# Side-chain changes in a nanobody against a Sphingomonas DUF6894 protein

A leucine followed directly by a run of acidic residues marks this site on the target, a DUF6894 family protein from Sphingomonas. The leucine lies on a strand, the acids lie in a loop, and a helix completes the surface. The binder is a 125-residue nanobody. Every structure here is computed, and the effect of each change is read from a prediction, never measured.

Target sequence: MERPPADVFFDAMPRFYIHLENGEGVLEDEVGRDCADEQAARKEAVCAGADIIADELKGGFSSVTVTLVIEDQDHVRLMQVPMTASIT

Starting nanobody: QVQLVETGGGLVQTGGSLRLSCKASGRTSGIYLMGWFRQAPGKERDFVAKIIIVLGETTYADSVKGRFTISRDNASNMVYLLMNNLKPEDTAVYYCAAGGLSRENSRSVEAYDYWGQGTQVTVSS

Predicted complex (target, then binder):
């Protein structure tokens, strides 16, 4: 009798926390969200960062930097996604 | 400069519902955090709920979880607090607040740079 592979019993998507960070401070994600994997979480973080940058530029800032920090469900830092834009 | 204006407060009976509204106007760039706080007579201003604008993540004080919902209208600078199953201990002046990134805890009043004038919510028994 064969047992199913271990990944067959994994029926919930992993949870990730996406924090907003710059040199002035941080906004912590206390709830998190379920993503298929780390690359899906990164994609959501990049989308959020792009929205921030667009809003800041439209608001008249000429230089915008924000870092998206992605943690796993145990709050272990997986990656940082620094995003920056400037108008010269 | 951001202006915040709350509406929707009033008198309601225990078990009732109210929806508070907060309109943000002016230069809203750099606002990533909006929240609701409340202050009962003789008490400090206490955290109720917050939302991280671009991520949509919501956080609640334990005393209001499951009864209150913070939300945002993406088409406008409106933030709402839907309060269901109201109790007399929810009686307070409710304040809308807004801020950006900060070294302060986002459940703390110090993390918020802009505040509304407050709206009274009174829950009768």
């Amino acid at each position: 009798m064969e047992r199913p592979p271990a990944d067959v019993f994994f029926d919930a998507m992993p949870r990730f926390y996406i924090h907003l960070e710059n040199g002035e401070g941080v906004l912590e994600d206390e709830v998190g969200r379920d993503c298929a994997d780390e690359q899906a979480a990164r994609k959501e973080a990049v989308c959020a960062g792009a929205d921030i940058i667009a809003d800041e530029l439209k608001g008249g800032f000429s230089s915008v930097t924000v870092t998206l920090v992605i943690e796993d469900q145990d709050h272990v830092r997986l990656m940082q996604v620094p995003m920056t834009a400037s108008i010269t | 400069q951001v202006q915040l204006v709350e509406t929707g407060g009033g008198l309601v009976q225990t078990g009732g519902s109210l929806r508070l509204s907060c309109k943000a106007s002016g230069r809203t760039s750099g606002i990533y955090l909006m929240g609701w706080f409340r202050q009962a007579p003789g008490k400090e201003r206490d955290f109720v709920a917050k939302i991280i604008i671009v991520l949509g993540e919501t956080t609640y004080a334990d005393s209001v979880k499951g009864r209150f919902t913070i939300s945002r209208d993406n088409a406008s600078n409106m933030v709402y607090l839907l309060m269901n199953n109201l109790k007399p201990e929810d009686t307070a002046v409710y304040y809308c607040a807004a801020g950006g990134l900060s070294r302060e805890n986002s459940r703390s009043v110090e993390a918020y740079d802009y505040w509304g004038q407050g709206t009274q919510v009174t829950v009768s028994s």

Numbering runs sequentially along each chain and follows no antibody scheme. In the starting model, the binder's CDR1 meets the target helix, CDR2 reaches from that helix across the strands to the acidic loop, and CDR3 lies along target residues 20 to 26. Each mutant is built on and compared with the reference, the best design so far.

1. For the mutant with binder Val54 changed to Ala, the predicted strength of binding grows sharply. Val54, in CDR2, rests against Ile52 of the target helix. Alanine keeps that contact and also meets target Ala48, while binder Tyr32 gains contact with target Leu20. The smaller side chain probably lets the loop settle closer to the helix. This mutant becomes the reference.

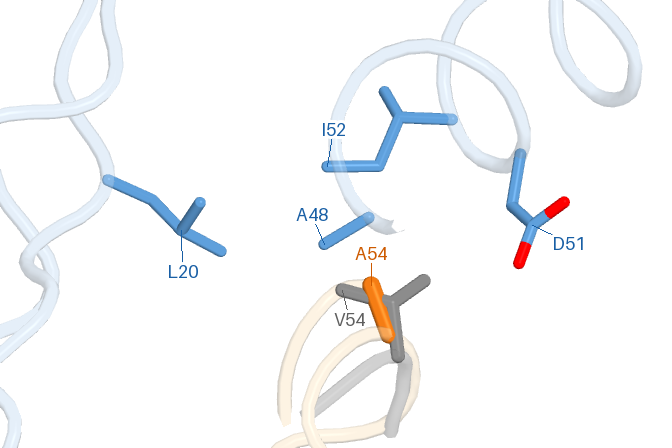
Val54 to Ala near target Leu20, Ala48 and Ile52, with the old side chain gray, the new one orange and target residues blue. Here and below, any dashes link polar atoms that lie close in one sampled model; some don't hold up in repeat predictions, and the text doesn't count them.

2. For binder Arg103 to Tyr, the model expects binding to hold about steady. This CDR3 arginine hydrogen-bonds to the backbone of target Gly23 and lies against Glu24. Tyrosine gives up the bond and leans on Glu24 and Gly25, apparently an even trade. Arg103 stays.

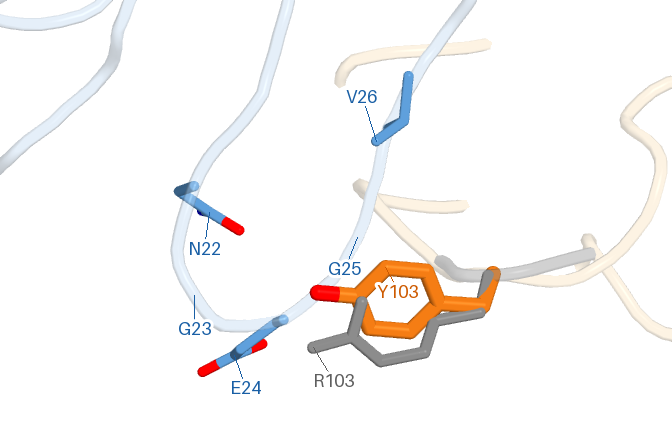
Arg103 to Tyr beside target Gly23, Glu24 and Gly25.

3. The binder Glu57 to Phe mutant shows greatly reduced predicted binding. Glu57, in CDR2, forms a salt bridge with target Arg33 while sitting close to the like charge of Asp29. With phenylalanine the model cannot place the binder reliably, so its contacts cannot be read. A bulky nonpolar ring plausibly suits this charged spot poorly. The change is dropped.

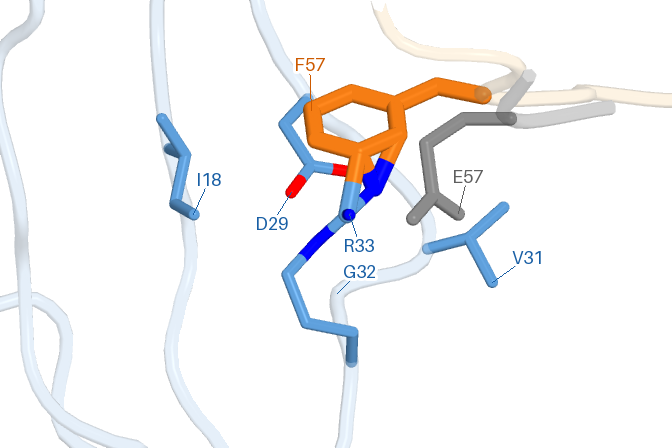
Glu57 to Phe near target Asp29, Val31 and Arg33.

4. With binder Ile52 changed to Leu, the mutant is predicted to bind far less strongly than the reference. Both side chains touch target Leu27 from CDR2. Binder Tyr32, however, loses target Leu20, while the backbone of binder Gly30 gains a hydrogen bond to target Glu56. Moving the side chain's branch point may shift how the neighbouring loops sit. Isoleucine is retained.

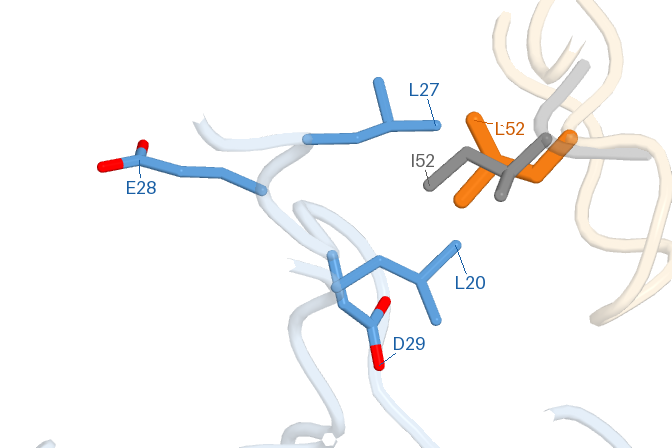
Ile52 to Leu near target Leu20, Leu27 and Asp29.

5. Relative to the reference, changing binder Tyr32 to Phe makes a poorer predicted binder. This CDR1 tyrosine contacts target Leu20, Ile52 and Glu56 and hydrogen-bonds to Glu56. Phenylalanine lacks the hydroxyl and keeps only target Ile52. Binder Ser29 and Gly30 pick up Glu56, but apparently cannot replace a residue that serves both the nonpolar patch and the acid. Tyr32 stays.

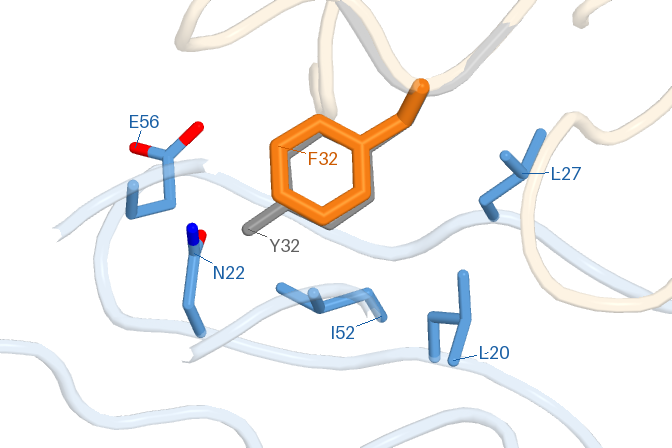
Tyr32 to Phe near target Leu20, Ile52 and Glu56.

6. For the binder Ser29 to Arg mutant, the computed strength of binding shrinks. Ser29, in CDR1, sits against Asp55 of the target helix. Arginine forms no salt bridge with that acid and lies instead on target Gly59 and Phe61, while binder Glu57 loses some contact with target Arg33. The long side chain may nudge the binder out of position. It is not kept.

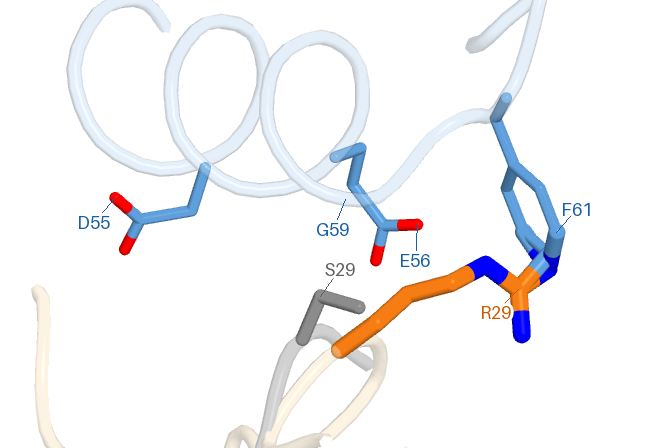
Ser29 to Arg near target Asp55, Gly59 and Phe61.

7. For binder Glu57 to Ser, the model expects binding to rise. The salt bridge to target Arg33 goes, but so does the negative charge beside target Asp29, and serine hydrogen-bonds to both residues. A hydroxyl can donate and accept hydrogen bonds, which likely suits this mixed pair better than an acid or the phenylalanine tried earlier. The reference now carries Ala54 and Ser57.

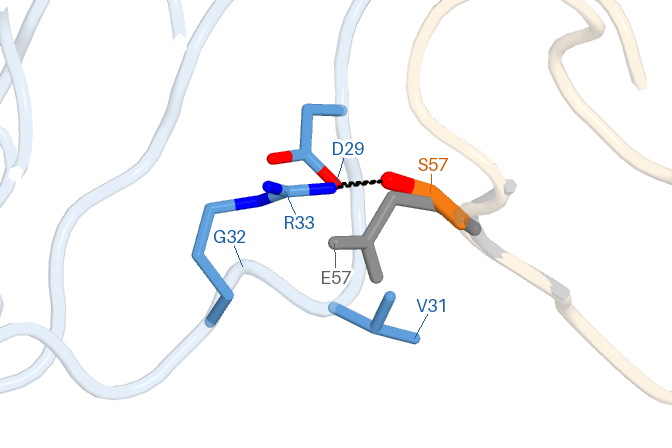
Glu57 to Ser beside target Asp29 and Arg33.

8. The binder Leu33 to Val mutant shows essentially unchanged predicted binding. Either CDR1 side chain touches target Leu27, so the shorter one seems sufficient. Binder Thr59 gains contact with target Glu30, and binder Arg103 forms a backbone hydrogen bond with target Glu24, without a clear benefit. Leu33 remains.

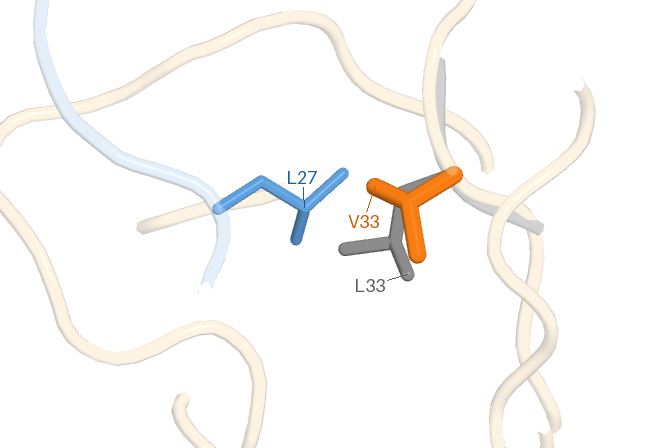
Leu33 to Val beside target Leu27.

9. With binder Asn105 changed to Asp, the mutant is expected to bind about as strongly as the reference. Neither residue makes lasting contact with the target from this CDR3 position, which may be why the added negative charge is tolerated. A new hydrogen bond from binder Thr59 to target Glu30 makes no evident difference. The reference stands.

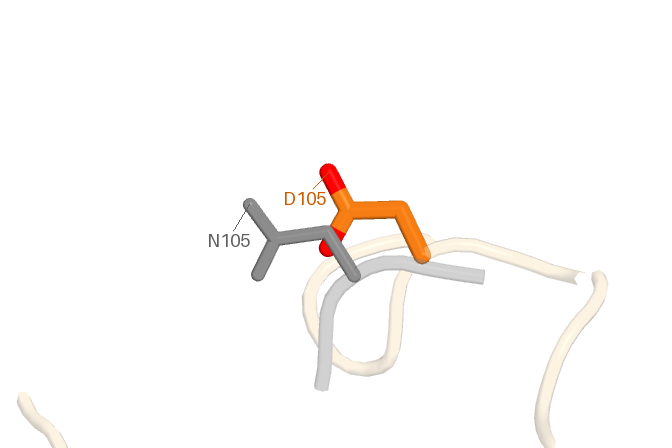
Asn105 to Asp, with no target residue close enough to be drawn.

10. Relative to the reference, changing binder Ile52 to His makes a far poorer predicted binder. Histidine still touches target Leu27, but binder Leu55 leaves target Leu20 and Ala48 and meets Asp29. Binder Ser57 gains target Val31, and the backbone bond from binder Gly30 to target Glu56 returns. As with leucine, a differently shaped side chain seems to disturb its neighbours' hold on the nonpolar patch. The change is discarded.

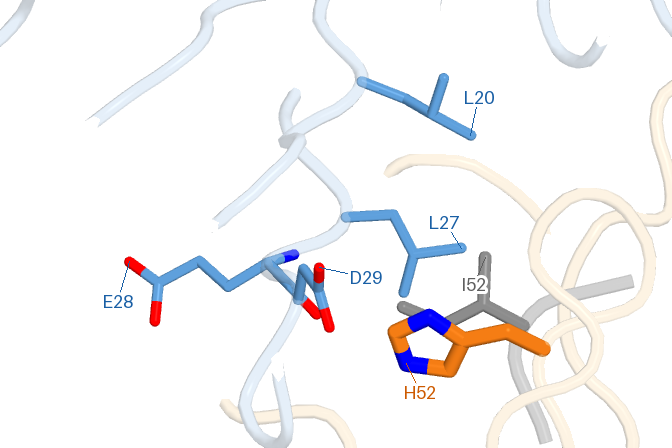
Ile52 to His near target Leu20, Leu27 and Asp29.

11. For the binder Ala54 to Ser mutant, the modelled strength of binding shrinks. Serine touches target Ala48 and Ile52 just as alanine does, but brings a hydroxyl against nonpolar side chains with no hydrogen bond to the target in return. Together with the valine result, this suggests the position needs to be both small and nonpolar. Ala54 stays.

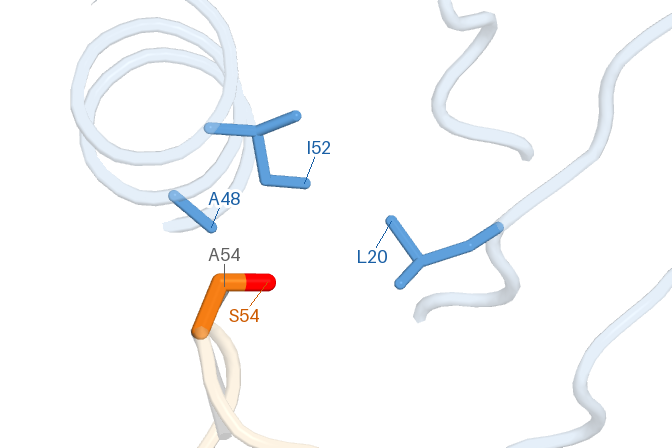
Ala54 to Ser near target Leu20, Ala48 and Ile52.

12. For binder Lys50 to Ile, the model expects binding to fall. Lys50, in CDR2, forms a salt bridge with Glu30 in the target's acidic loop. Isoleucine is shorter and uncharged, and makes no stable contact with the target. The lost charge pair is the likely cost, and lysine is retained.

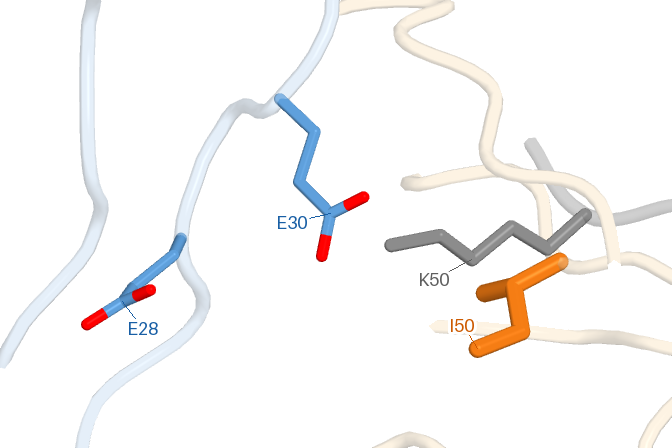
Lys50 to Ile near target Glu28 and Glu30.

13. The binder Arg27 to Leu mutant shows much the same predicted binding as the reference. This CDR1 arginine only grazes target Gly59, and leucine has no consistent contact at all. The position appears too peripheral for the swap to matter, and the change is not adopted.

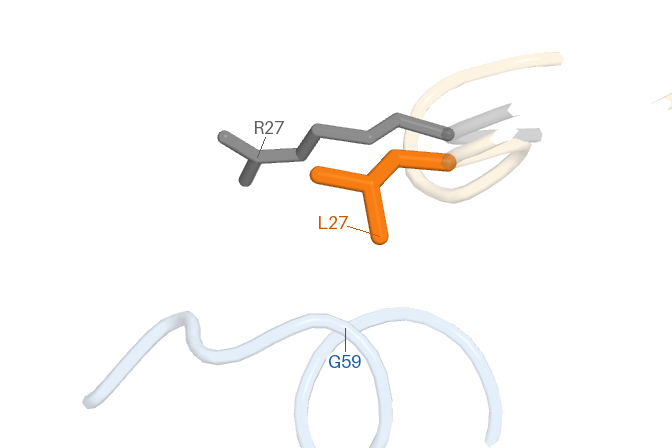
Arg27 to Leu near target Gly59.

14. With binder Thr58 changed to Phe, the mutant is predicted to bind about as strongly as the reference. Both residues merely brush target Val31 from CDR2, so the ring finds little to cover. Binder Leu55 exchanges target Ala48 for Asp29 without a clear net effect. The reference is unchanged.

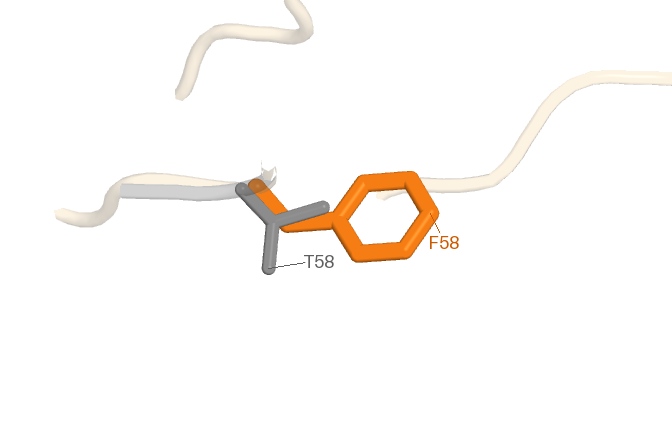
Thr58 to Phe, with no target residue close enough to be drawn.

15. Relative to the reference, changing binder Thr58 to Ala makes a better predicted binder. Alanine has the same faint contact with target Val31, and no other contact changes, so the contacts do not explain the gain. An effect on the shape of CDR2 is possible but unproven. Ala58 joins Ala54 and Ser57 in the reference.

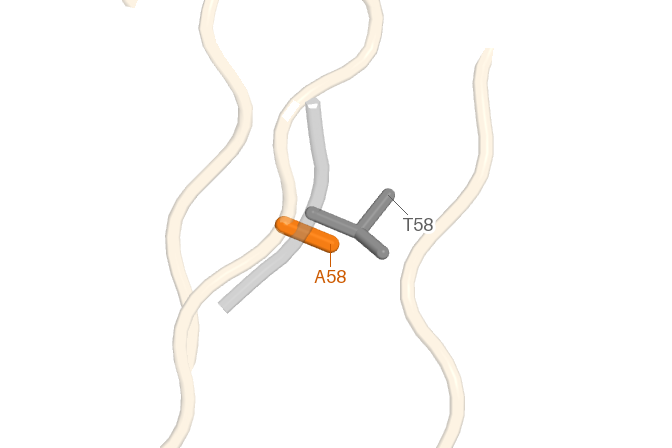
Thr58 to Ala, with no target residue close enough to be drawn.

16. For the binder Ser106 to Ile mutant, the predicted strength of binding shrinks sharply. Ser106, in CDR3, lies at the edge of contact with target Leu27 and Glu30. Isoleucine also skims target Glu28, and the salt bridge between binder Lys50 and target Glu30 disappears. The branched nonpolar group probably crowds that pair, whose loss also accompanied weaker predicted binding in mutant 12. Ser106 stays.

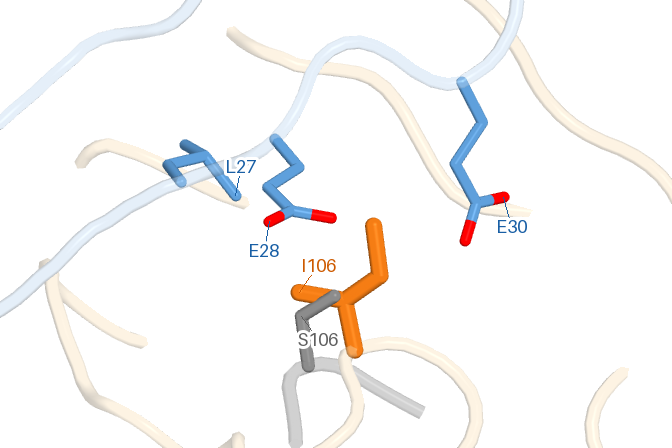
Ser106 to Ile near target Leu27, Glu28 and Glu30.

17. For binder Ile52 to Leu, now alongside Ser57 and Ala58, the model expects binding to fall. Both side chains contact target Leu27 and Asp29, so the contacts leave the drop unexplained. It is milder than in mutant 4, but again suggests a preference for isoleucine's shape. The change is dropped.

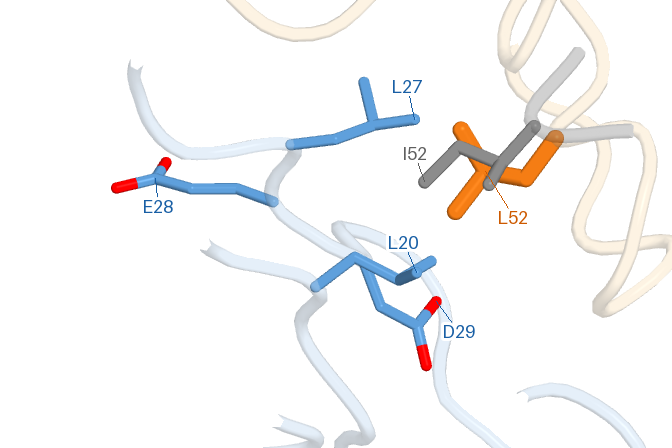
Ile52 to Leu near target Leu27, Glu28 and Asp29.

18. The binder Ser29 to Ala mutant shows about the same predicted binding. Serine touches target Asp55, whereas alanine touches Glu56 and Phe61. The hydroxyl seems dispensable, and the earlier penalty for arginine may reflect its size or charge. Ser29 remains.

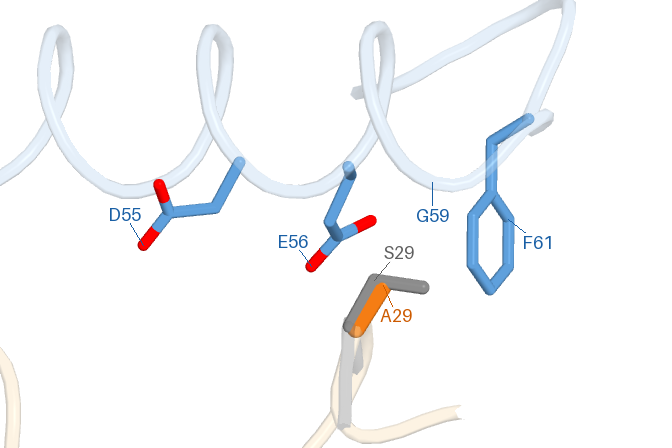
Ser29 to Ala near target Asp55, Glu56 and Phe61.

The best design overall is mutant 15, which carries Val54 to Ala, Glu57 to Ser and Thr58 to Ala, all in CDR2. It is predicted to bind far better than the starting nanobody, and its interface is modelled with confidence.

Final nanobody: QVQLVETGGGLVQTGGSLRLSCKASGRTSGIYLMGWFRQAPGKERDFVAKIIIALGSATYADSVKGRFTISRDNASNMVYLLMNNLKPEDTAVYYCAAGGLSRENSRSVEAYDYWGQGTQVTVSS

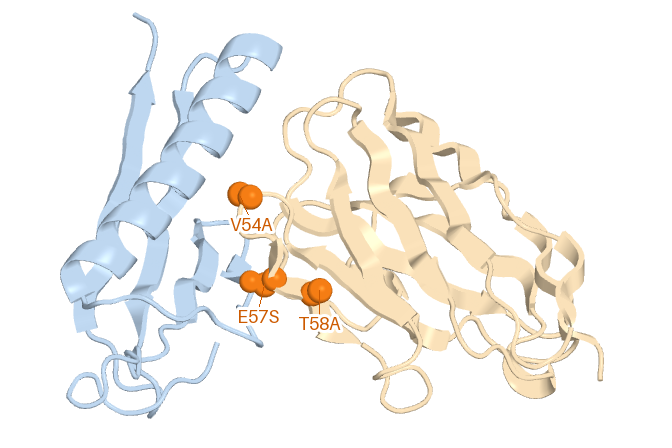
The whole final complex, with the target pale blue, the binder pale orange and the side chains that differ from the start as orange spheres.

Against the target's nonpolar patch of Ile18, Leu20, Leu27, Ala48 and Ile52, the predictions favor closely fitted side chains. They prefer alanine at binder position 54, isoleucine at 52, leucine or valine at 33, and tyrosine at 32, where the hydroxyl reaches target Glu56. Binder Leu55 and Leu101 also cover this patch, and binder Ser102 and Arg103 make backbone hydrogen bonds with target Val26 and Glu24. Of these, only position 103 is varied, and it accepts tyrosine.

At the acidic loop, the predictions favor lysine at binder position 50, paired with target Glu30 alongside the untested binder Arg107. They also favor a small hydroxyl side chain at 57 to link target Asp29 and Arg33, serine at 106 and, for unclear reasons, alanine at 58. Binder positions 27 and 105 tolerate the changes tried. The computed results argue against extra bulk or polarity at 54, leucine or histidine at 52, losing the hydroxyl at 32, an acid or a large ring at 57, arginine at 29, and changes that separate binder Lys50 from target Glu30.